Side-chain replacements in a nanobody against a Streptomyces carrier domain

The target is a carrier domain-containing protein from Streptomyces, and the sequence used may be just one domain of it.

Target sequence: MNTESVVNGNELEIAAMLEAAISADLELPDGQRVDWHMTFVELGLDSAAVVAVSGVAGERLGLEVPPEWLFDHPTIHDLARFLARKTSPEDDRV

The binder is a nanobody, with three binding loops (CDR1, CDR2 and CDR3) on a supporting framework. Residues are numbered sequentially along each chain, not by an antibody scheme.

Starting nanobody: QVQLQESGGGLVQPGGSLRLSCAASGSISSYLLHGWYRQAPGKQREQVATIFWDGFTDYADSVKGRFTISRDNAKNTVYLQMNSLKPEDTAVYYCNAKKLSPSGGPIDSWGQGTQVTVSS

Computed backbone of the complex, before any changes:
Amino acid sequence: MNTESVVNGNELEIAAMLEAAISADLELPDGQRVDWHMTFVELGLDSAAVVAVSGVAGERLGLEVPPEWLFDHPTIHDLARFLARKTSPEDDRV
Amino acid sequence: QVQLQESGGGLVQPGGSLRLSCAASGSISSYLLHGWYRQAPGKQREQVATIFWDGFTDYADSVKGRFTISRDNAKNTVYLQMNSLKPEDTAVYYCNAKKLSPSGGPIDSWGQGTQVTVSS
Repeated sequence: MNTESVVNGNELEIAAMLEAAISADLELPDGQRVDWHMTFVELGLDSAAVVAVSGVAGERLGLEVPPEWLFDHPTIHDLARFLARKTSPEDDRV
Repeated sequence: QVQLQESGGGLVQPGGSLRLSCAASGSISSYLLHGWYRQAPGKQREQVATIFWDGFTDYADSVKGRFTISRDNAKNTVYLQMNSLKPEDTAVYYCNAKKLSPSGGPIDSWGQGTQVTVSS
């Protein structure tokens, strides 16, 4: 996946991107899934990993993603939902 | 969750220094992030500096090299050392502490803020 592709506001696509970034940081075996409902701390991310994952998300989505958001929305599921809202017009969700 | 109180703000000339303190009402050892944020009149609150539970620090680009965040768990206090101050650093500075509940939900504590004014 090259960095020129911006992941649009589909919640599942964003969750998959977050899973891939986390899997790469944790060096998980190919095919091993990441639980979308465990917190990033429970998944074993250290502070450097949190910063790195937020950076990947920001590059892919074309927006600033502060690392603190991974604590405001502390699971793949919660963060992907939040980021999908940030990449969508508010009135499209009604 | 702890109560937070900022101190150390004041009036200072450009190029000067201030040290902000954020005193917590109790132990901060369970908190995952501590941060300093600032808000100038008519602007959105913005992140200035963050220190993570493992000591990693992160800074806004506008303050890198001038500001240093630190934590003293024995004193339950987080500091912001502010050097080479500029007029654009004028703002109310807030400290924040973040942890997760046992169920994994986010918990935030915020201070009431301390004014920093950088003016000739």

The site on the target includes the helical residues Val41, Ser47, Ala48, Val50, Val51, Pro67, Glu68, Phe71 and Asp72, and the loop residues Thr39, Leu45, Asp46 and Pro74. All structures and outcomes here are predictions from a model, and none has been checked by experiment. Each candidate carries one replacement in the nanobody and is compared with the template, the best design so far.

What does F52Y, in CDR2, do to the starting design? Predicted binding is greatly reduced. The nanobody's Phe52 lies against Ser47, Val50, Val51, Pro67 and Phe71 of the target, whereas the tyrosine candidate cannot be placed with confidence. Tyrosine adds only a hydroxyl, so this mostly nonpolar patch probably lacks the room or the hydrogen-bond partner that the group needs.

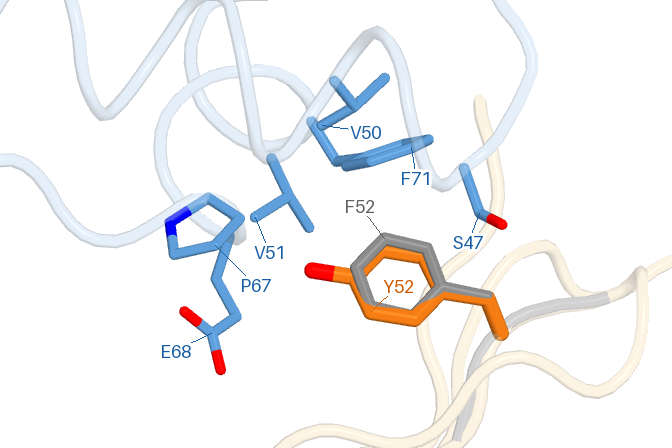
F52Y laid onto the template's pose, with the old side chain in gray, the new one in orange and target residues Ser47, Val50, Val51, Pro67, Glu68 and Phe71 in blue. In every panel, a dashed line is a polar contact in that particular model; the discussion ignores those that don't recur across predictions.

How does T50D, also in CDR2, fare? Predicted binding is essentially unchanged, and the template stays. Thr50 hydrogen-bonds to the target's Glu68, while Asp50 sets a negative charge beside it. The nanobody's framework Gln47 also loses its hydrogen bond to Glu68, but its Asp58 is no longer close to that acid. One repulsion may have been traded for another, and the hydrogen bonds seem dispensable.

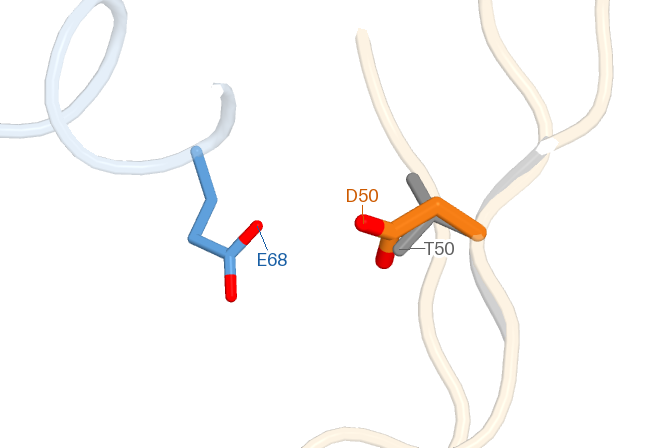
T50D beside the target's Glu68.

What follows from L33V in CDR1? By the model, the candidate is far less likely to bind. Leu33 rests on the target's Glu68 and Phe71, and with valine no reliable binding arrangement emerges. Valine is shorter and branches nearer the backbone, so it may fail to reach the surface that leucine covers.

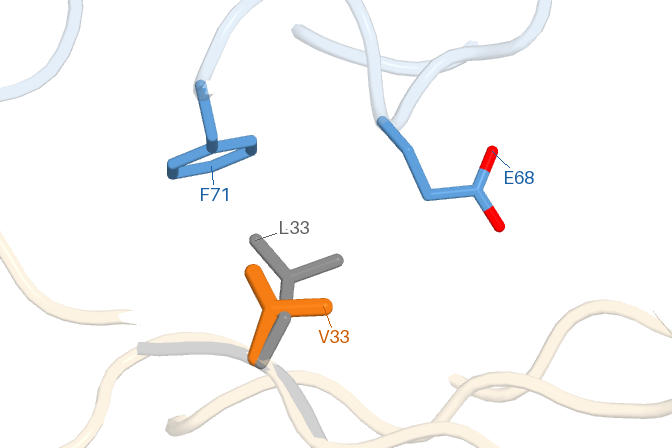
L33V laid onto the template's pose, with the target's Glu68 and Phe71.

In CDR3, what is the effect of L100F? It reduces predicted binding. Leu100 sits against the target's Thr39 and Pro74, but the phenylalanine candidate's position is uncertain. Both side chains are hydrophobic, which suggests that the difficulty lies in the size or flat shape of the ring.

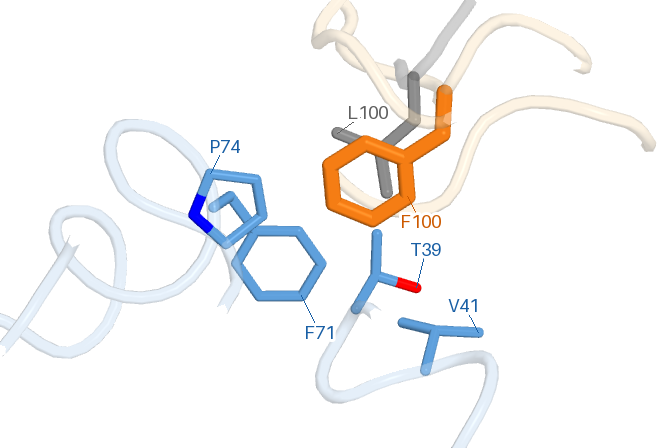
L100F with the target's Thr39, Val41, Phe71 and Pro74.

Further along CDR3, what happens with P106G? Predicted binding falls sharply. The ring of Pro106 contacts the target's Asp72 and Pro74, and with glycine the model settles on no dependable complex. Glycine removes that contact surface and frees a backbone that proline restrains, and either change could be responsible.

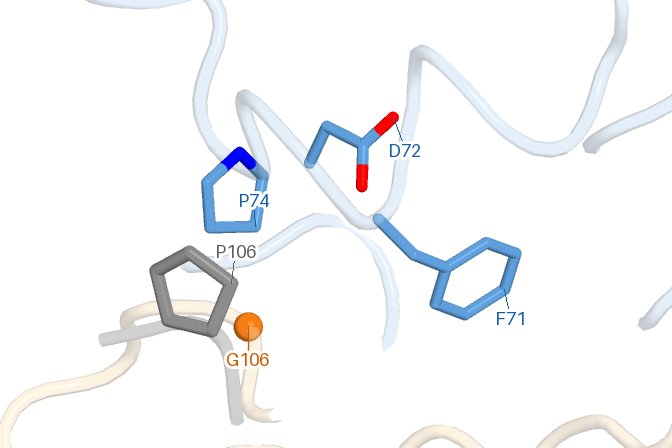
P106G with the target's Phe71, Asp72 and Pro74.

How does the model respond to L32F in CDR1? It finds the candidate much less likely to bind. Leu32 leans on the target's Phe71, while the Phe32 candidate has no trustworthy placement. Aromatic rings can pair well, but this position may not accommodate a second ring.

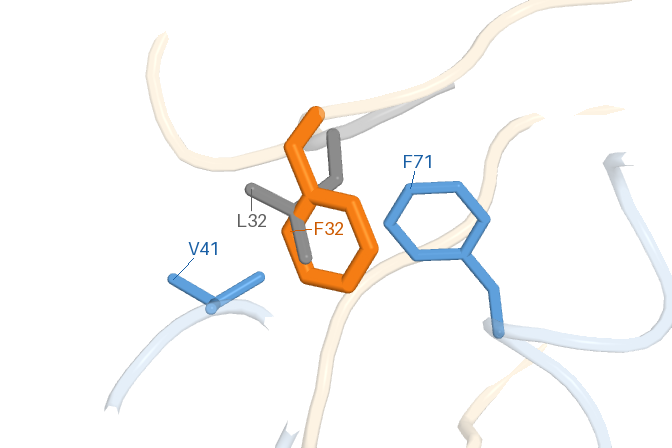
L32F with the target's Val41 and Phe71.

What comes of G104E in CDR3? Predicted binding is reduced. Gly104 only grazes the target's Thr39 and Pro74, yet with glutamate the complex becomes uncertain. Such light contact explains little. The loop may need glycine's backbone freedom, or the added acid may suit an already acidic target poorly.

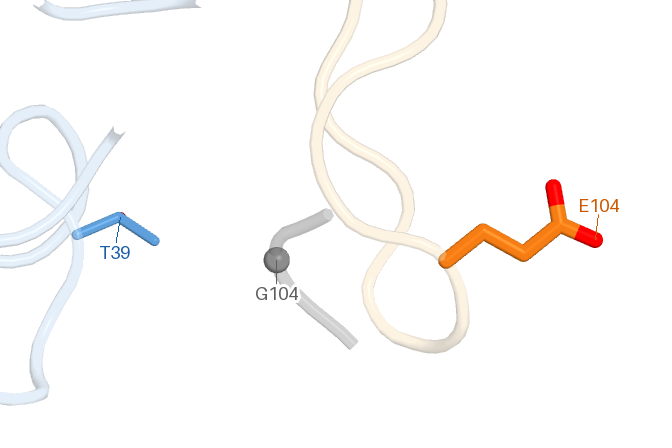
G104E laid onto the template's pose, with the target's Thr39.

Back in CDR2, what does F56L do? Predicted binding is improved, and this candidate becomes the template. Phe56 touches the target's Ser47 and Val51, whereas Leu56 keeps only Ser47. Lost contact does not itself explain a gain, but a smaller side chain may let the rest of the loop settle better against the helix.

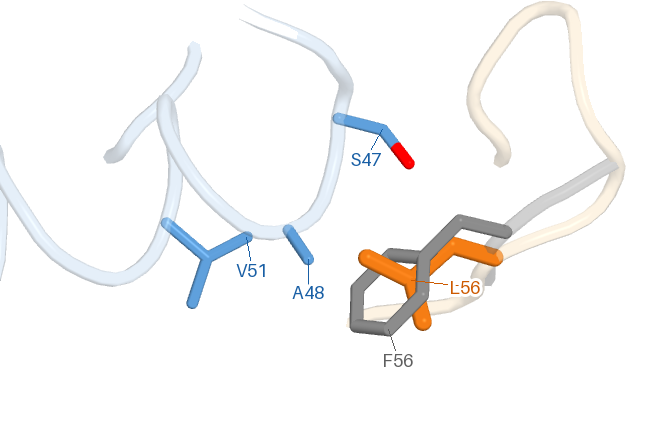
F56L with the target's Ser47, Ala48 and Val51.

At the same position, how does L56W compare? The model makes binding far less likely. Leu56 rests on the target's Ser47, and tryptophan leaves the nanobody without a well-defined position. With leucine ahead of both aromatic residues, space here appears limited.

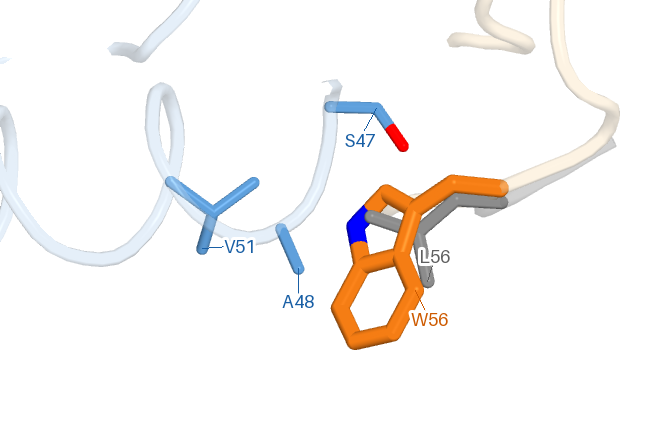
L56W with the target's Ser47, Ala48 and Val51.

What is the result of G105K in CDR3? The candidate is more likely to bind, by the model, so the template now carries F56L/G105K. Neither Gly105 nor Lys105 makes lasting contact with the target, so contacts do not explain the gain. Lysine might restrict the loop's motion or add long-range attraction to the acidic target.

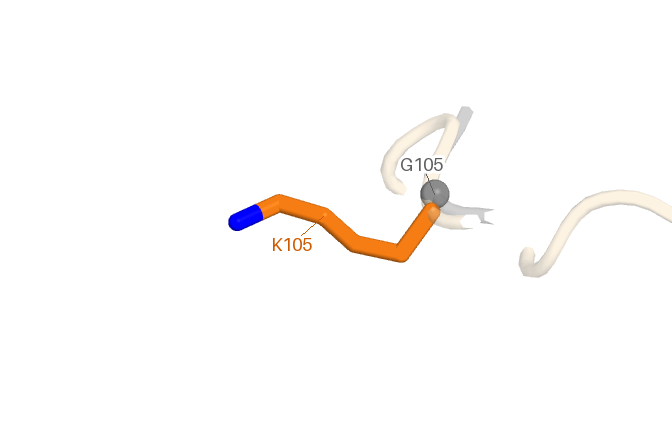
G105K, with no target residue near enough to be drawn.

In the same loop, how does S101D turn out? Predicted binding is reduced. Neither Ser101 nor Asp101 touches the target consistently, which again leaves the cause open. Together with G104E and G105K, the result hints that added positive charge suits this loop better than added negative charge, although loop shape could also account for it.

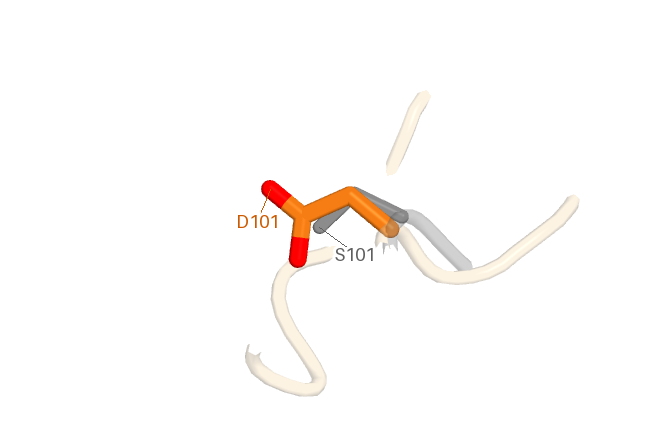
S101D, with no target residue within drawing range.

What does L32I do in CDR1? There is a large drop in predicted binding. Leu32 contacts the target's Phe71, but the isoleucine candidate cannot be docked reliably. The two residues are isomers, so shape is the likely issue: isoleucine branches right beside the backbone and presents a different surface.

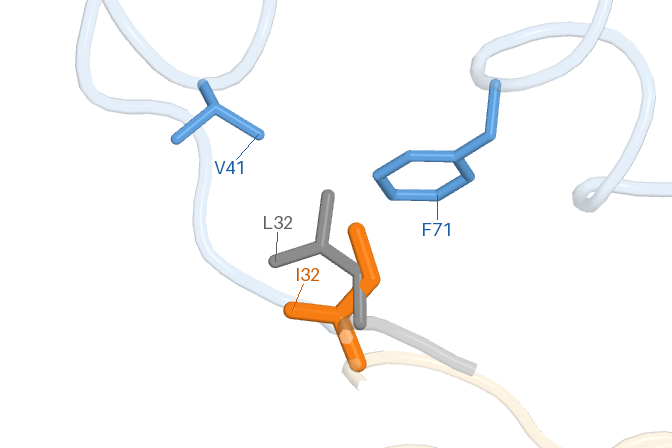
L32I with the target's Val41 and Phe71.

What happens when L56F returns phenylalanine to CDR2, now with Lys105 present? Predicted binding is greatly reduced. Phe56 regains the target's Val51 alongside Ser47, and the nanobody's Leu32 picks up the target's Val41. However, the nanobody's Phe52 loses Val51 and Pro67, and its Trp53 loses Ser47. The larger residue seems to gain contact at its neighbors' expense, which supports the earlier reading of F56L.

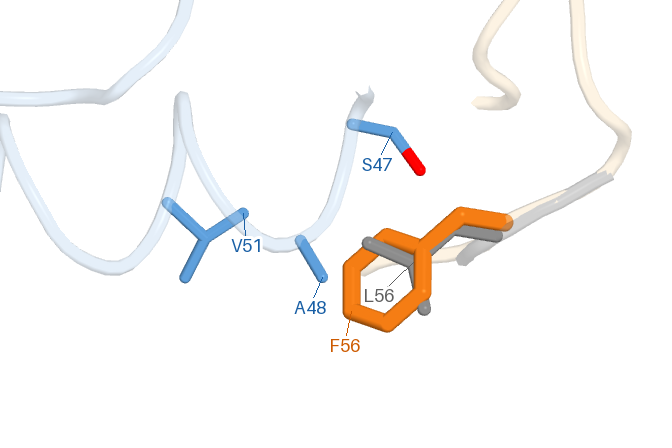
L56F with the target's Ser47, Ala48 and Val51.

Nearby in CDR2, what is the effect of D58I? It improves predicted binding and joins the template. Asp58 only brushes the target's Pro67, whereas Ile58 sits firmly against it. A hydrophobic side chain suits the proline ring, and removing an acid that lay near the target's Glu68 in the starting design may also help.

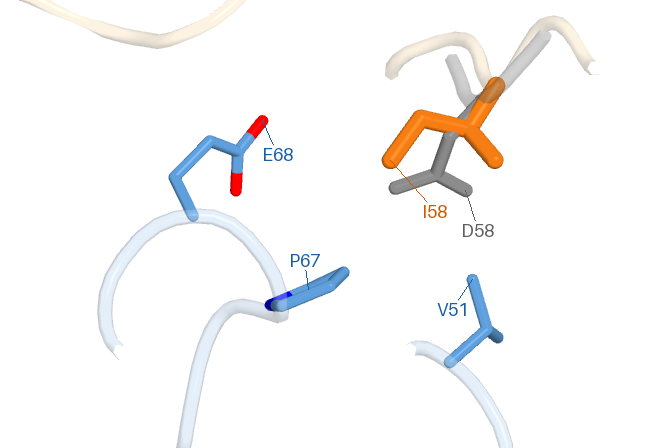
D58I with the target's Val51, Pro67 and Glu68.

How does L32A fare in CDR1? By the model, binding becomes less likely. In this template Leu32 touches the target's Val41 and Phe71, and Ala32 retains only Phe71. The nanobody's Asp54 also loses its hydrogen bond to the backbone of the target's Ser47. Alanine seems too small to fill the space, although it preserves a defined complex, as phenylalanine and isoleucine did not in earlier templates.

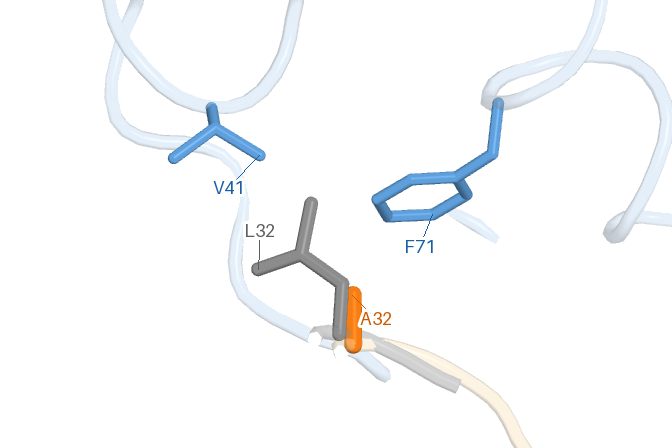
L32A with the target's Val41 and Phe71.

What does D108T do in CDR3? Predicted binding stays about the same, and the replacement is not kept. Asp108 lies near the target's like-charged Asp72, which Thr108 only skims. The repulsion may be mild, perhaps because the nanobody's Lys98 forms a salt bridge with Asp72.

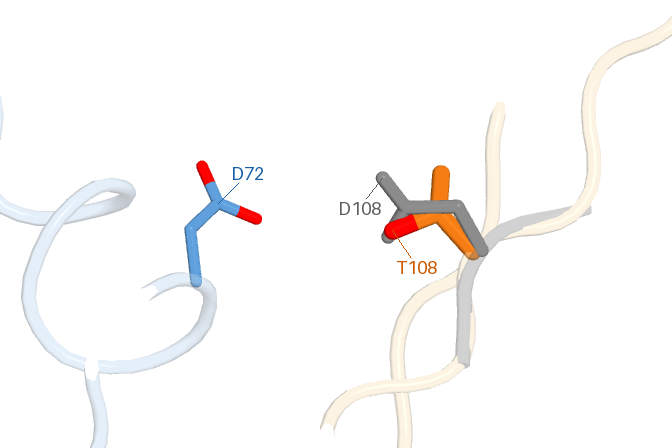
D108T beside the target's Asp72.

The best design overall is F56L/D58I/G105K. Its interface is modelled with confidence, and its predicted binding is greatly improved over the start.

Final nanobody: QVQLQESGGGLVQPGGSLRLSCAASGSISSYLLHGWYRQAPGKQREQVATIFWDGLTIYADSVKGRFTISRDNAKNTVYLQMNSLKPEDTAVYYCNAKKLSPSGKPIDSWGQGTQVTVSS

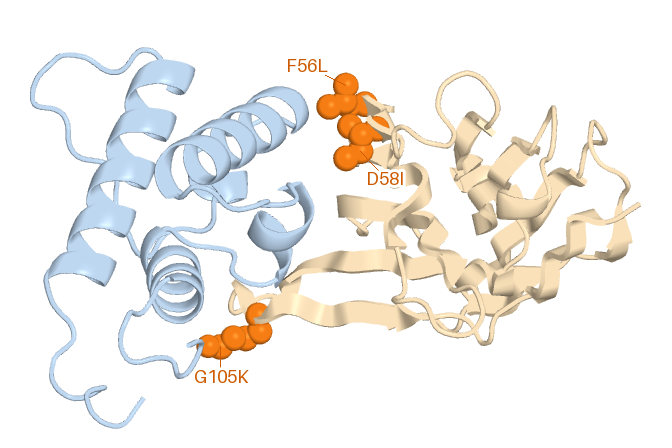
The whole final complex, with the target in pale blue, the nanobody in pale orange and the side chains changed by F56L/D58I/G105K as orange spheres.

For this target, the predictions favor closely fitted hydrophobic side chains. The nanobody's Leu32, Leu33, Phe52 and Trp53 surround the target's Phe71, while its Leu100 and Pro106 cover the target's Pro74. Its Asp54 hydrogen-bonds to the target's Ser47 and its Lys98 pairs with Asp72, though these, like Trp53, were never varied. The model prefers leucine at nanobody position 56, isoleucine at 58 against the target's Pro67, and lysine at 105, while positions 50 and 108 tolerate the exchanges tried.

The predictions argue against aromatic rings at nanobody positions 32, 56 and 100, a hydroxyl on Phe52, shortening or rebranching Leu32 or Leu33, glycine at 106, and acids at 101 or 104. At the hydrophobic center of this site, they favor the right shape over extra bulk.